The target was a peptidoglycan-binding domain-containing protein from Streptomyces. Its site combined exposed aromatic side chains with several acidic ones, spread across helices, strands and loops.

Target sequence: MLDSNDHRYSRATALWQLFLQAQGYYDGSIDCDFGPQTTAATAAFQRDFHLEDDGSAGPATLSVADDFLGDEGNNRDIGVYGQVAWIEIFRRVNGVYYGWINGAWRSASYTSSAGCA

The starting design was a 93-residue helical minibinder: QRLEELLRRIRELRRLAERARAIGERIAEAELSREELEELLEEIQVIMREFMMQYYASLARGDLGEGYKRILKGYMREIFRTHRDVFERIRAQ

The two are predicted to dock like this:
Amino acid sequence: MLDSNDHRYSRATALWQLFLQAQGYYDGSIDCDFGPQTTAATAAFQRDFHLEDDGSAGPATLSVADDFLGDEGNNRDIGVYGQVAWIEIFRRVNGVYYGWINGAWRSASYTSSAGCA
Amino acid sequence: QRLEELLRRIRELRRLAERARAIGERIAEAELSREELEELLEEIQVIMREFMMQYYASLARGDLGEGYKRILKGYMREIFRTHRDVFERIRAQ
């Protein structure tokens, strides 16, 4: 669960912002802050995919997003099929997800915002 | 009537996948200009958006059996592969 109340300031939020940006819903900075712009982008994504548009990235919302992840078969880079572009912005290493956050590969974290703008 | 509506929606989703496959076959030819590839990129992006929106609308109706879900997911992945292939051809220019 990611929203303005749950894990608001986190690298997990940054990975979600990267995904929304790839899909054309978010044009703000990757600041790891689930603020009003991220909430509005989440709700817009939810509306287009016939989810409840509560602005919270819960299990149902994340399950839809998961269908957009490509697997390159080497478990290093994960492409995201975006409405804007195919981009290689995620990586999975030994079960840990990484995102290209502000010029570096940074692991997902629900509790840390280190590396955020 | 309900069955007819379901079959119509599945046929429309299949037609989107067939359009994407045609794009994939066309880019397999090495002679497309960058402008032609960019036009195909725009077309496949429209196809992808429409497919995803219609697919999830159908899921929300609750009338897709597991067999149909698997078939439509296969189409989805084919469309996504085509999108990537067009993008990679542009990047290789």
């Amino acid at each position: 669960m990611l929203d303005s109340n749950d894990h608001r300031y986190s690298r997990a939020t940054a990975l979600w912002q990267l995904f929304l940006q790839a899909q054309g819903y978010y044009d703000g900075s990757i600041d790891c802050d689930f603020g009003p712009q991220t909430t509005a982008a989440t709700a817009a994504f939810q509306r287009d995919f016939h989810l409840e548009d509560d602005g919270s990235a819960g299990p149902a919302t994340l399950s839809v997003a998961d269908d957009f992840l490509g697997d390159e078969g080497n478990n290093r880079d994960i492409g995201v099929y975006g409405q804007v572009a195919w981009i290689e912005i995620f990586r999975r290493v030994n079960g840990v997800y990484y995102g290209w956050i502000n010029g570096a590969w940074r692991s997902a974290s629900y509790t840390s915002s280190a590396g955020c703008a | 009537q309900r069955l007819e509506e379901l079959l119509r929606r599945i046929r429309e989703l299949r037609r989107l996948a067939e359009r994407a496959r045609a794009i994939g076959e066309r880019i397999a030819e090495a002679e497309l200009s960058r402008e032609e590839l960019e036009e195909l990129l725009e077309e496949i992006q429209v196809i992808m958006r429409e497919f995803m929106m219609q697919y999830y609308a159908s899921l929300a109706r609750g009338d897709l059996g597991e067999g149909y879900k698997r078939i439509l997911k296969g189409y989805m992945r084919e469309i996504f592969r085509t999108h990537r292939d067009v993008f990679e051809r542009i990047r290789a220019q």

Binder helix 2 lay against the target's Phe49, His50, Val64 and Phe68 and reached Gln83 and Val84. Helix 3 covered the target's Tyr81, Ala85 and Trp86, and both helices met its Asp67. All structures and binding outcomes here were computed by a predictive model, not measured. Each mutant was built on and compared with the template, meaning the best design up to that point. Edits always refer to binder positions.

The first mutant, R81L+F87L+E88Q, changed helix 3. Binder Arg81 had grazed target Tyr81, Phe87 had rested on target Trp86, and Glu88 had sat near the like charge of the target's own Glu88. By the model, this mutant was less likely to bind. It could not be placed reliably, but losing the ring against Trp86 may have outweighed any relief of charge repulsion.

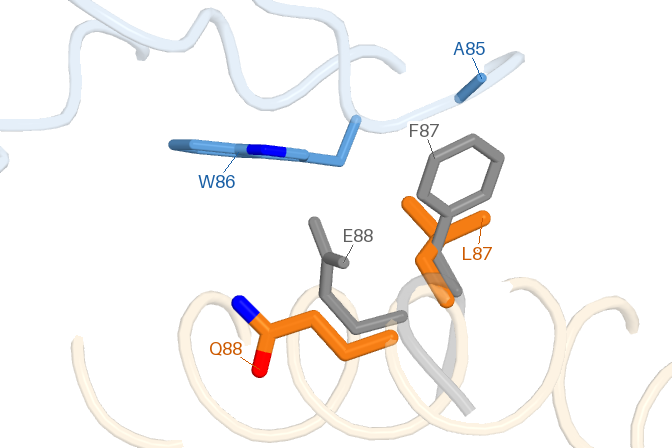
F87L+E88Q laid onto the template's pose near target Ala85 and Trp86, with old side chains gray, new ones orange and target residues blue. In every panel, a dashed line is a polar contact in that particular model; the discussion ignores those that don't recur across predictions.

In Y56F+A57V+F80E, binder Tyr56 had covered target Phe49 and Val64 while hydrogen bonding to Asp67. Ala57 had touched target His50, and Phe80 had lain on target Phe68 and Tyr81. The modelled interface deteriorated, and no dependable pose emerged. Removing the tyrosine hydroxyl and bringing a carboxylate near Asp67 were both plausible costs.

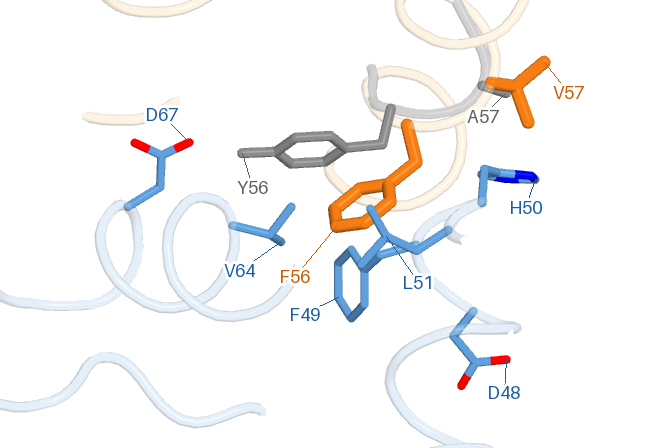
Y56F+A57V laid onto the template's pose near target Phe49, His50, Val64 and Asp67.

M48Q+A57H+R84V replaced a methionine that brushed target Gly82 and Gln83, the alanine against His50, and an arginine lying on Trp86. The predicted chance of binding stayed about level. The mutant's placement was uncertain, so contacts could not explain this, and the template was kept.

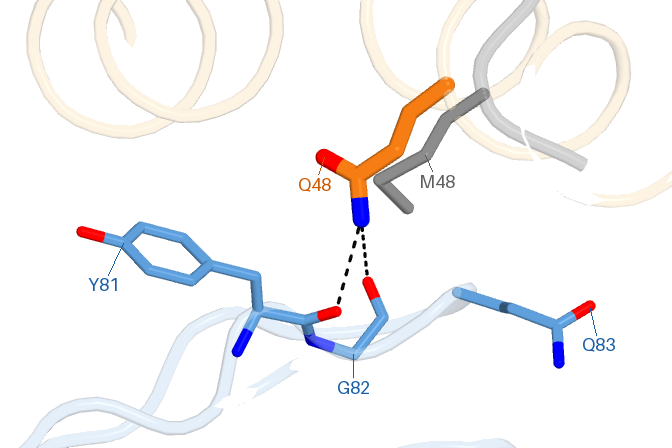
M48Q near target Tyr81, Gly82 and Gln83.

For R49L+M52F+F87M, the original contacts were binder Arg49 with target Gln83, Met52 with target Phe49 and Phe68, and Phe87 with Trp86. These edits were expected to hurt, and the model settled on no clear pose. A rigid ring at 52 may have fitted less easily than methionine, and position 87 had again lost its aromatic side chain.

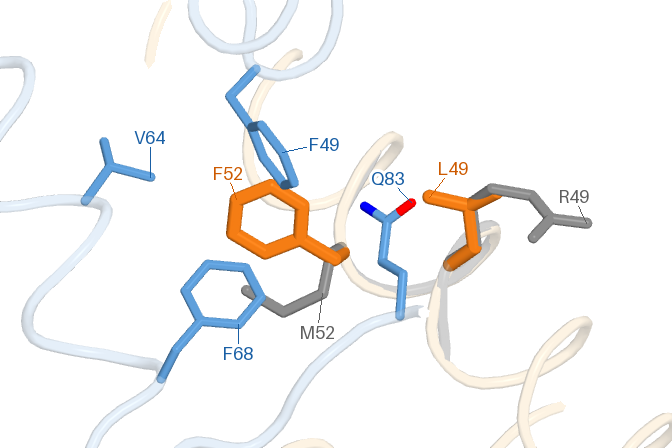
M52F+R49L laid onto the template's pose near target Phe49, Val64, Phe68 and Gln83.

M52E+H83Y changed the same methionine along with binder His83, which had leaned on target Ala85 and Trp86. The model rated this mutant less likely to bind and could not position it with confidence. A negative charge between the target's phenylalanines was the likelier problem, although the tyrosine was not tested alone.

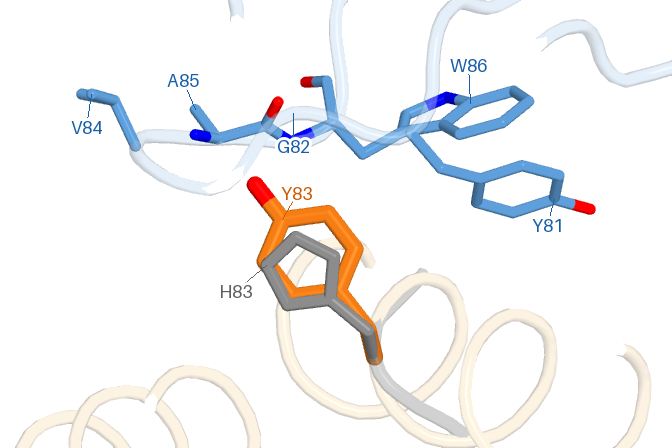
H83Y laid onto the template's pose near target Tyr81, Ala85 and Trp86.

M48S+F87W altered the methionine skirting target Gly82 and Gln83 and the phenylalanine on Trp86. The modelled interface was essentially no better or worse, and the template stood. Ser48 made no lasting contact, while Trp87 reached both Ala85 and Trp86. Binder Glu88 also came close to target Glu72, a repulsion that may have offset the extra packing.

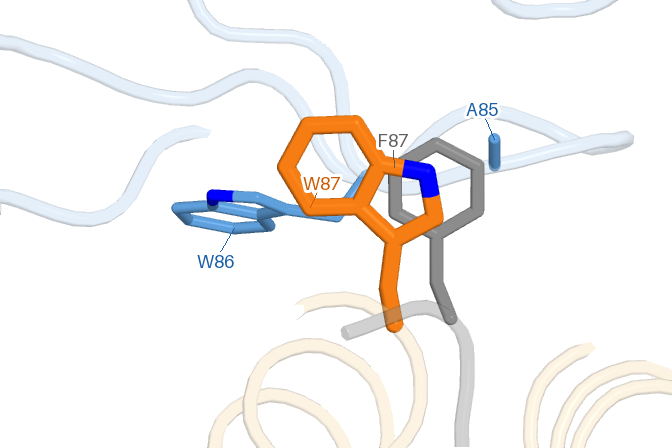
F87W near target Ala85 and Trp86.

Before M53L+F80Q, binder Met53 had only skimmed target Asp48 and His50, while Phe80 had lain on Phe68 and Tyr81. The modelled interface improved, and this mutant became the template. Leu53 settled against target Asp48 and Phe49. Gln80 kept the Tyr81 contact and hydrogen bonded to the backbone of Asp67. Elsewhere, binder Arg49 gained a salt bridge to Asp48, and Ala60 met His50. Helix 2 seemed better seated, but the credit could not be divided between the edits.

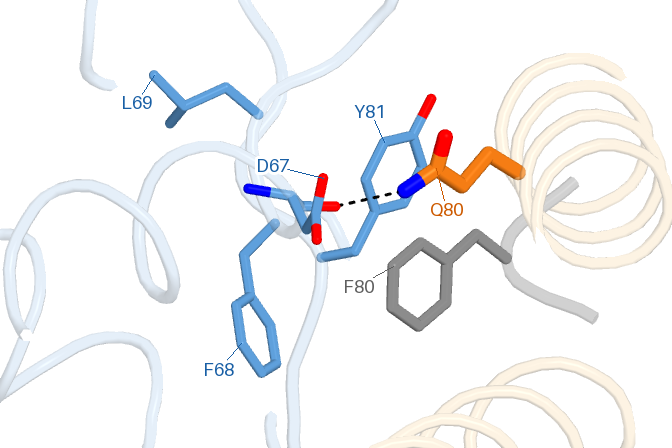
F80Q near target Asp67, Phe68 and Tyr81.

R49P+L53I changed that arginine, which paired with target Asp48 and hydrogen bonded to Gln83, and the leucine on Asp48 and Phe49. This mutant was far less likely to bind, by the model, and had no trustworthy pose. Proline cannot make those side-chain bonds and disrupts helices, so it was the main suspect, though β-branched isoleucine may have contributed.

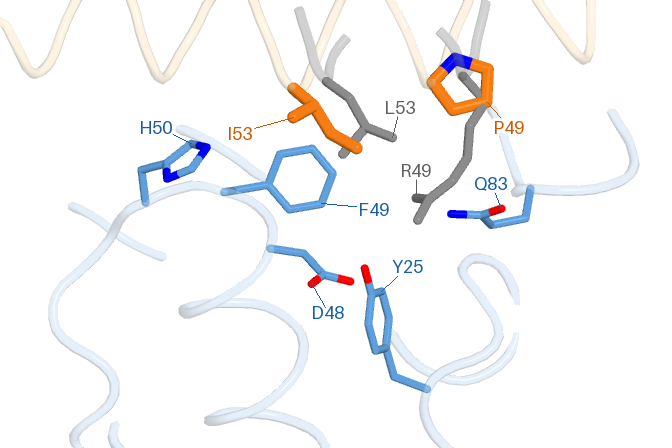
R49P+L53I near target Asp48, Phe49 and Gln83.

M52L+H83W came next. In the current template, binder Met52 touched target Asp67 and Phe68, and His83 touched Tyr81. The pair made little predicted difference and was not kept. Leu52 preserved the methionine's contacts, suggesting that another aliphatic side chain could serve there. Trp83 lay against target Ile87 instead of Tyr81, and the pose shifted.

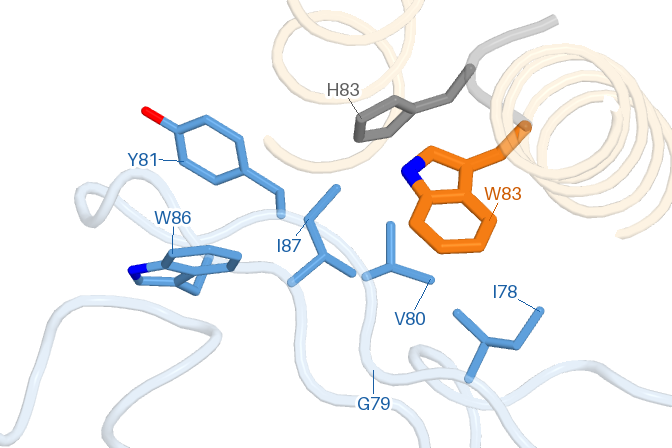
H83W near target Tyr81, Trp86 and Ile87.

M52K+Y56K+H83L revisited both positions and added binder Tyr56, which still spanned target Phe49, Val64 and Asp67. The combination was expected to hurt badly. No reliable pose was found. Despite the acidic surroundings, two lysines probably suited the hydrophobic patch beneath them poorly.

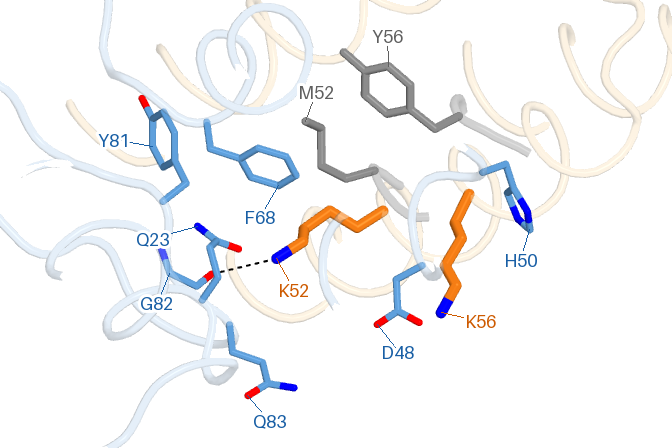
M52K+Y56K near target Gln23, Asp48, His50 and Phe68.

M48H+H83F+R84K changed three binder residues touching target Tyr81, with Arg84 hydrogen bonding to it and also lying on Trp86. The modelled interface improved greatly, and all three edits entered the template. His48 contacted target Phe68 and Tyr81, and Phe83 spread over Tyr81, Ala85 and Trp86. Lys84 stayed on Trp86 and formed a salt bridge with Glu72. Fuller coverage of the aromatic patch, with a complementary charge at its edge, was a likely reason, though no edit was isolated.

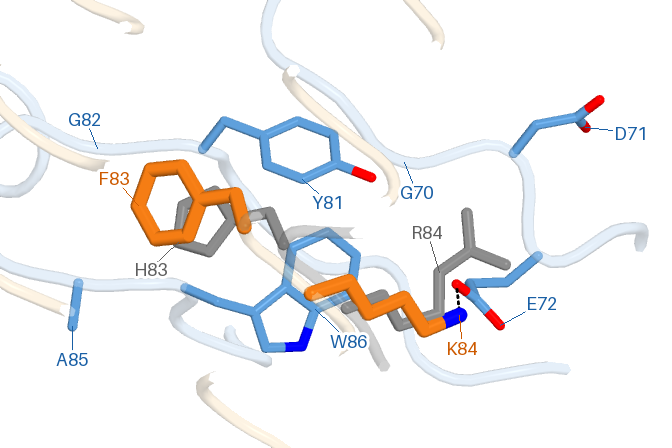
H83F+R84K near target Glu72, Tyr81, Ala85 and Trp86.

In R9S+Q45R+F87H, binder Arg9 on helix 1 had lacked a steady target contact. Gln45 had touched target Val84 and hydrogen bonded to its backbone, and Phe87 had sat on Trp86. Binding was predicted to be about as likely as before, so the template stayed. Ser9 remained uninvolved, Arg45 moved the backbone bond to Gln83 while still touching Val84, and His87 lay on Trp86. These looked like roughly even exchanges.

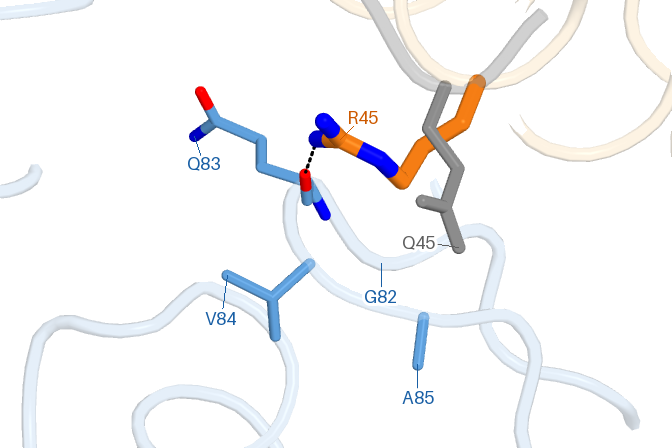
Q45R near target Gln83 and Val84.

A57G+R77Q+F83R removed the binder's methyl group against target His50, a salt bridge to Asp67, and the ring across Tyr81, Ala85 and Trp86. The modelled interface deteriorated sharply. Gly57 hardly reached His50, and Gln77 held no stable contact. Arg83 touched Tyr81 and hydrogen bonded to the backbone of Phe68 but left Ala85 and Trp86, an exchange that apparently could not cover the losses.

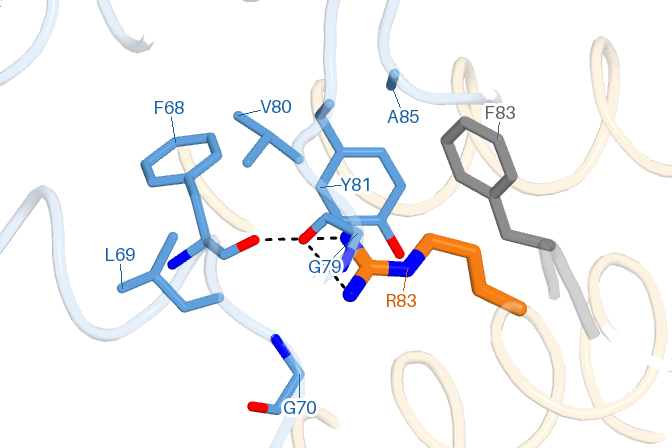
F83R near target Phe68, Tyr81 and Ala85.

Y56A+M76K+F83M altered binder Tyr56 on target Phe49, Val64 and Asp67, Met76 on Asp67, and Phe83 on the aromatic patch. The model judged this mutant much less likely to bind. Ala56 retained only Phe49, and Met83 lost Trp86. Lys76 formed a salt bridge and a backbone hydrogen bond with Asp67, but binder Lys73 and Arg77 lost their bridges to it, and Ala60 left His50. The new lysine seemed to displace existing partners while two useful rings were lost.

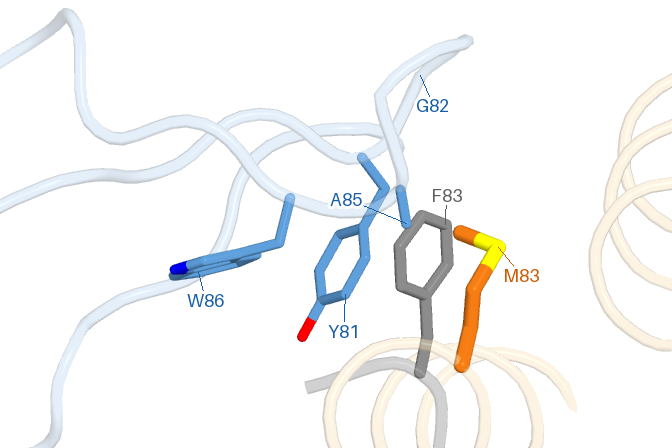
F83M near target Tyr81, Ala85 and Trp86.

In G65T+F87H+E88Y, neither binder Gly65, in a loop, nor Glu88 had held a steady target contact, while Phe87 had rested on Trp86. The edits were expected to help and were carried into the template. Thr65 stayed clear of the target, and His87 kept Trp86. Tyr88 hydrogen bonded to target Glu72, Trp86 and Glu88, and binder Lys84 gained contact with Tyr81. Since F87H had already appeared in a neutral mutant, the likeliest explanation was the swap of an acid for a hydrogen-bond donor beside target glutamates.

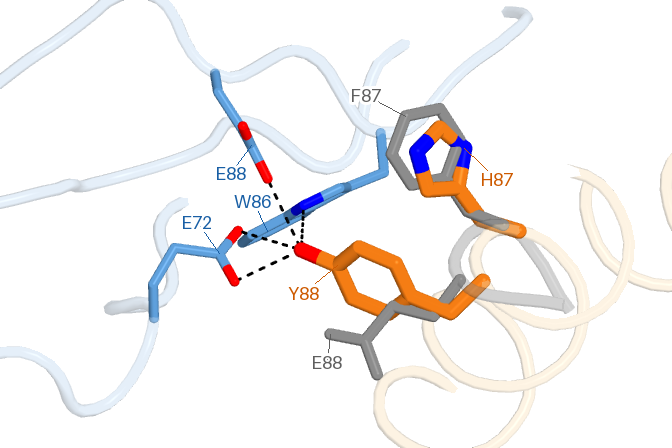
E88Y+F87H near target Glu72, Trp86 and Glu88.

Y56V+Q80W replaced the binder tyrosine over target Phe49, Val64 and Asp67 and the glutamine that touched Tyr81 and bonded to the Asp67 backbone. By the model, binding became far less likely, and the pose was unresolved. Valine probably lacked the reach of tyrosine, and tryptophan may have been too bulky to reproduce the glutamine's bond.

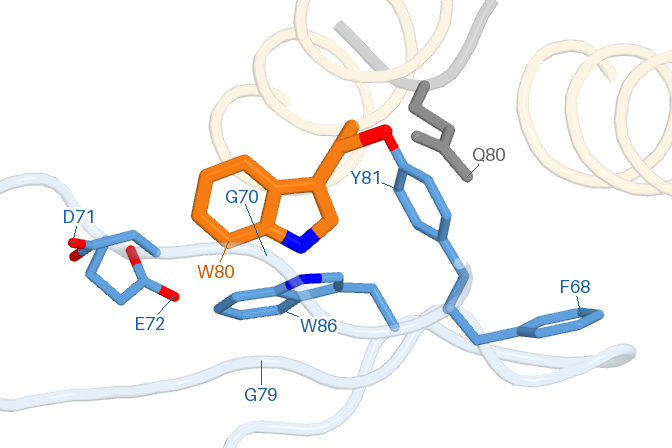
Q80W near target Phe68, Tyr81 and Trp86.

The best design overall carried M48H+M53L+G65T+F80Q+H83F+R84K+F87H+E88Y. It had a confidently modelled interface and was predicted to be far more likely to bind than the starting design.

Final sequence: QRLEELLRRIRELRRLAERARAIGERIAEAELSREELEELLEEIQVIHREFMLQYYASLARGDLTEGYKRILKGYMREIQRTFKDVHYRIRAQ

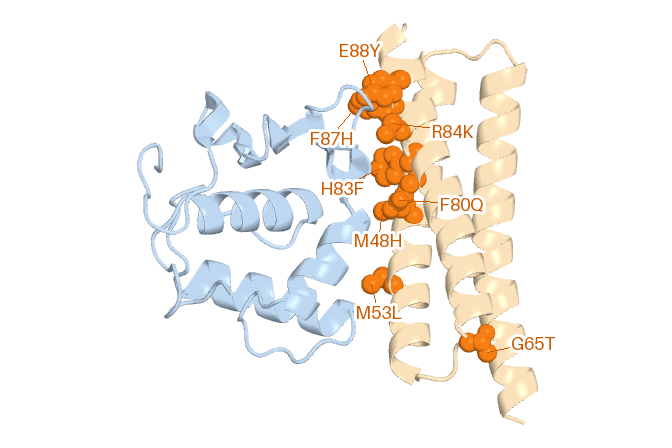
The whole final complex, with the target pale blue, the binder pale orange and side chains that differ from the start as orange spheres.

The predictions favored covering two aromatic patches on the target, although edits always came in groups and single-position preferences remained inferences. Over target Phe49, Val64 and Phe68, they favored binder Tyr56, methionine or leucine at 52, and leucine at 53, with His48 alongside and alanines at 57 and 60 against target His50. Over target Tyr81, Ala85 and Trp86, they favored phenylalanine at 83 and an aromatic side chain at 87, where histidine sufficed.

Around those patches, the model favored positive charges and hydrogen-bond donors. Binder Arg49 paired with target Asp48, Lys73 with Asp67, and Arg91 with Glu88, while Tyr88 bonded to target Glu72 and Glu88. Gln45, Gln80 and Lys84 reached the target's backbone at Val84, Asp67 and Asp71, respectively. The predictions argued against charge at binder position 52, proline at 49, glutamate or tryptophan at 80, and non-aromatic residues at 83 or 87. Every mutant that replaced Tyr56 also fared worse in the model.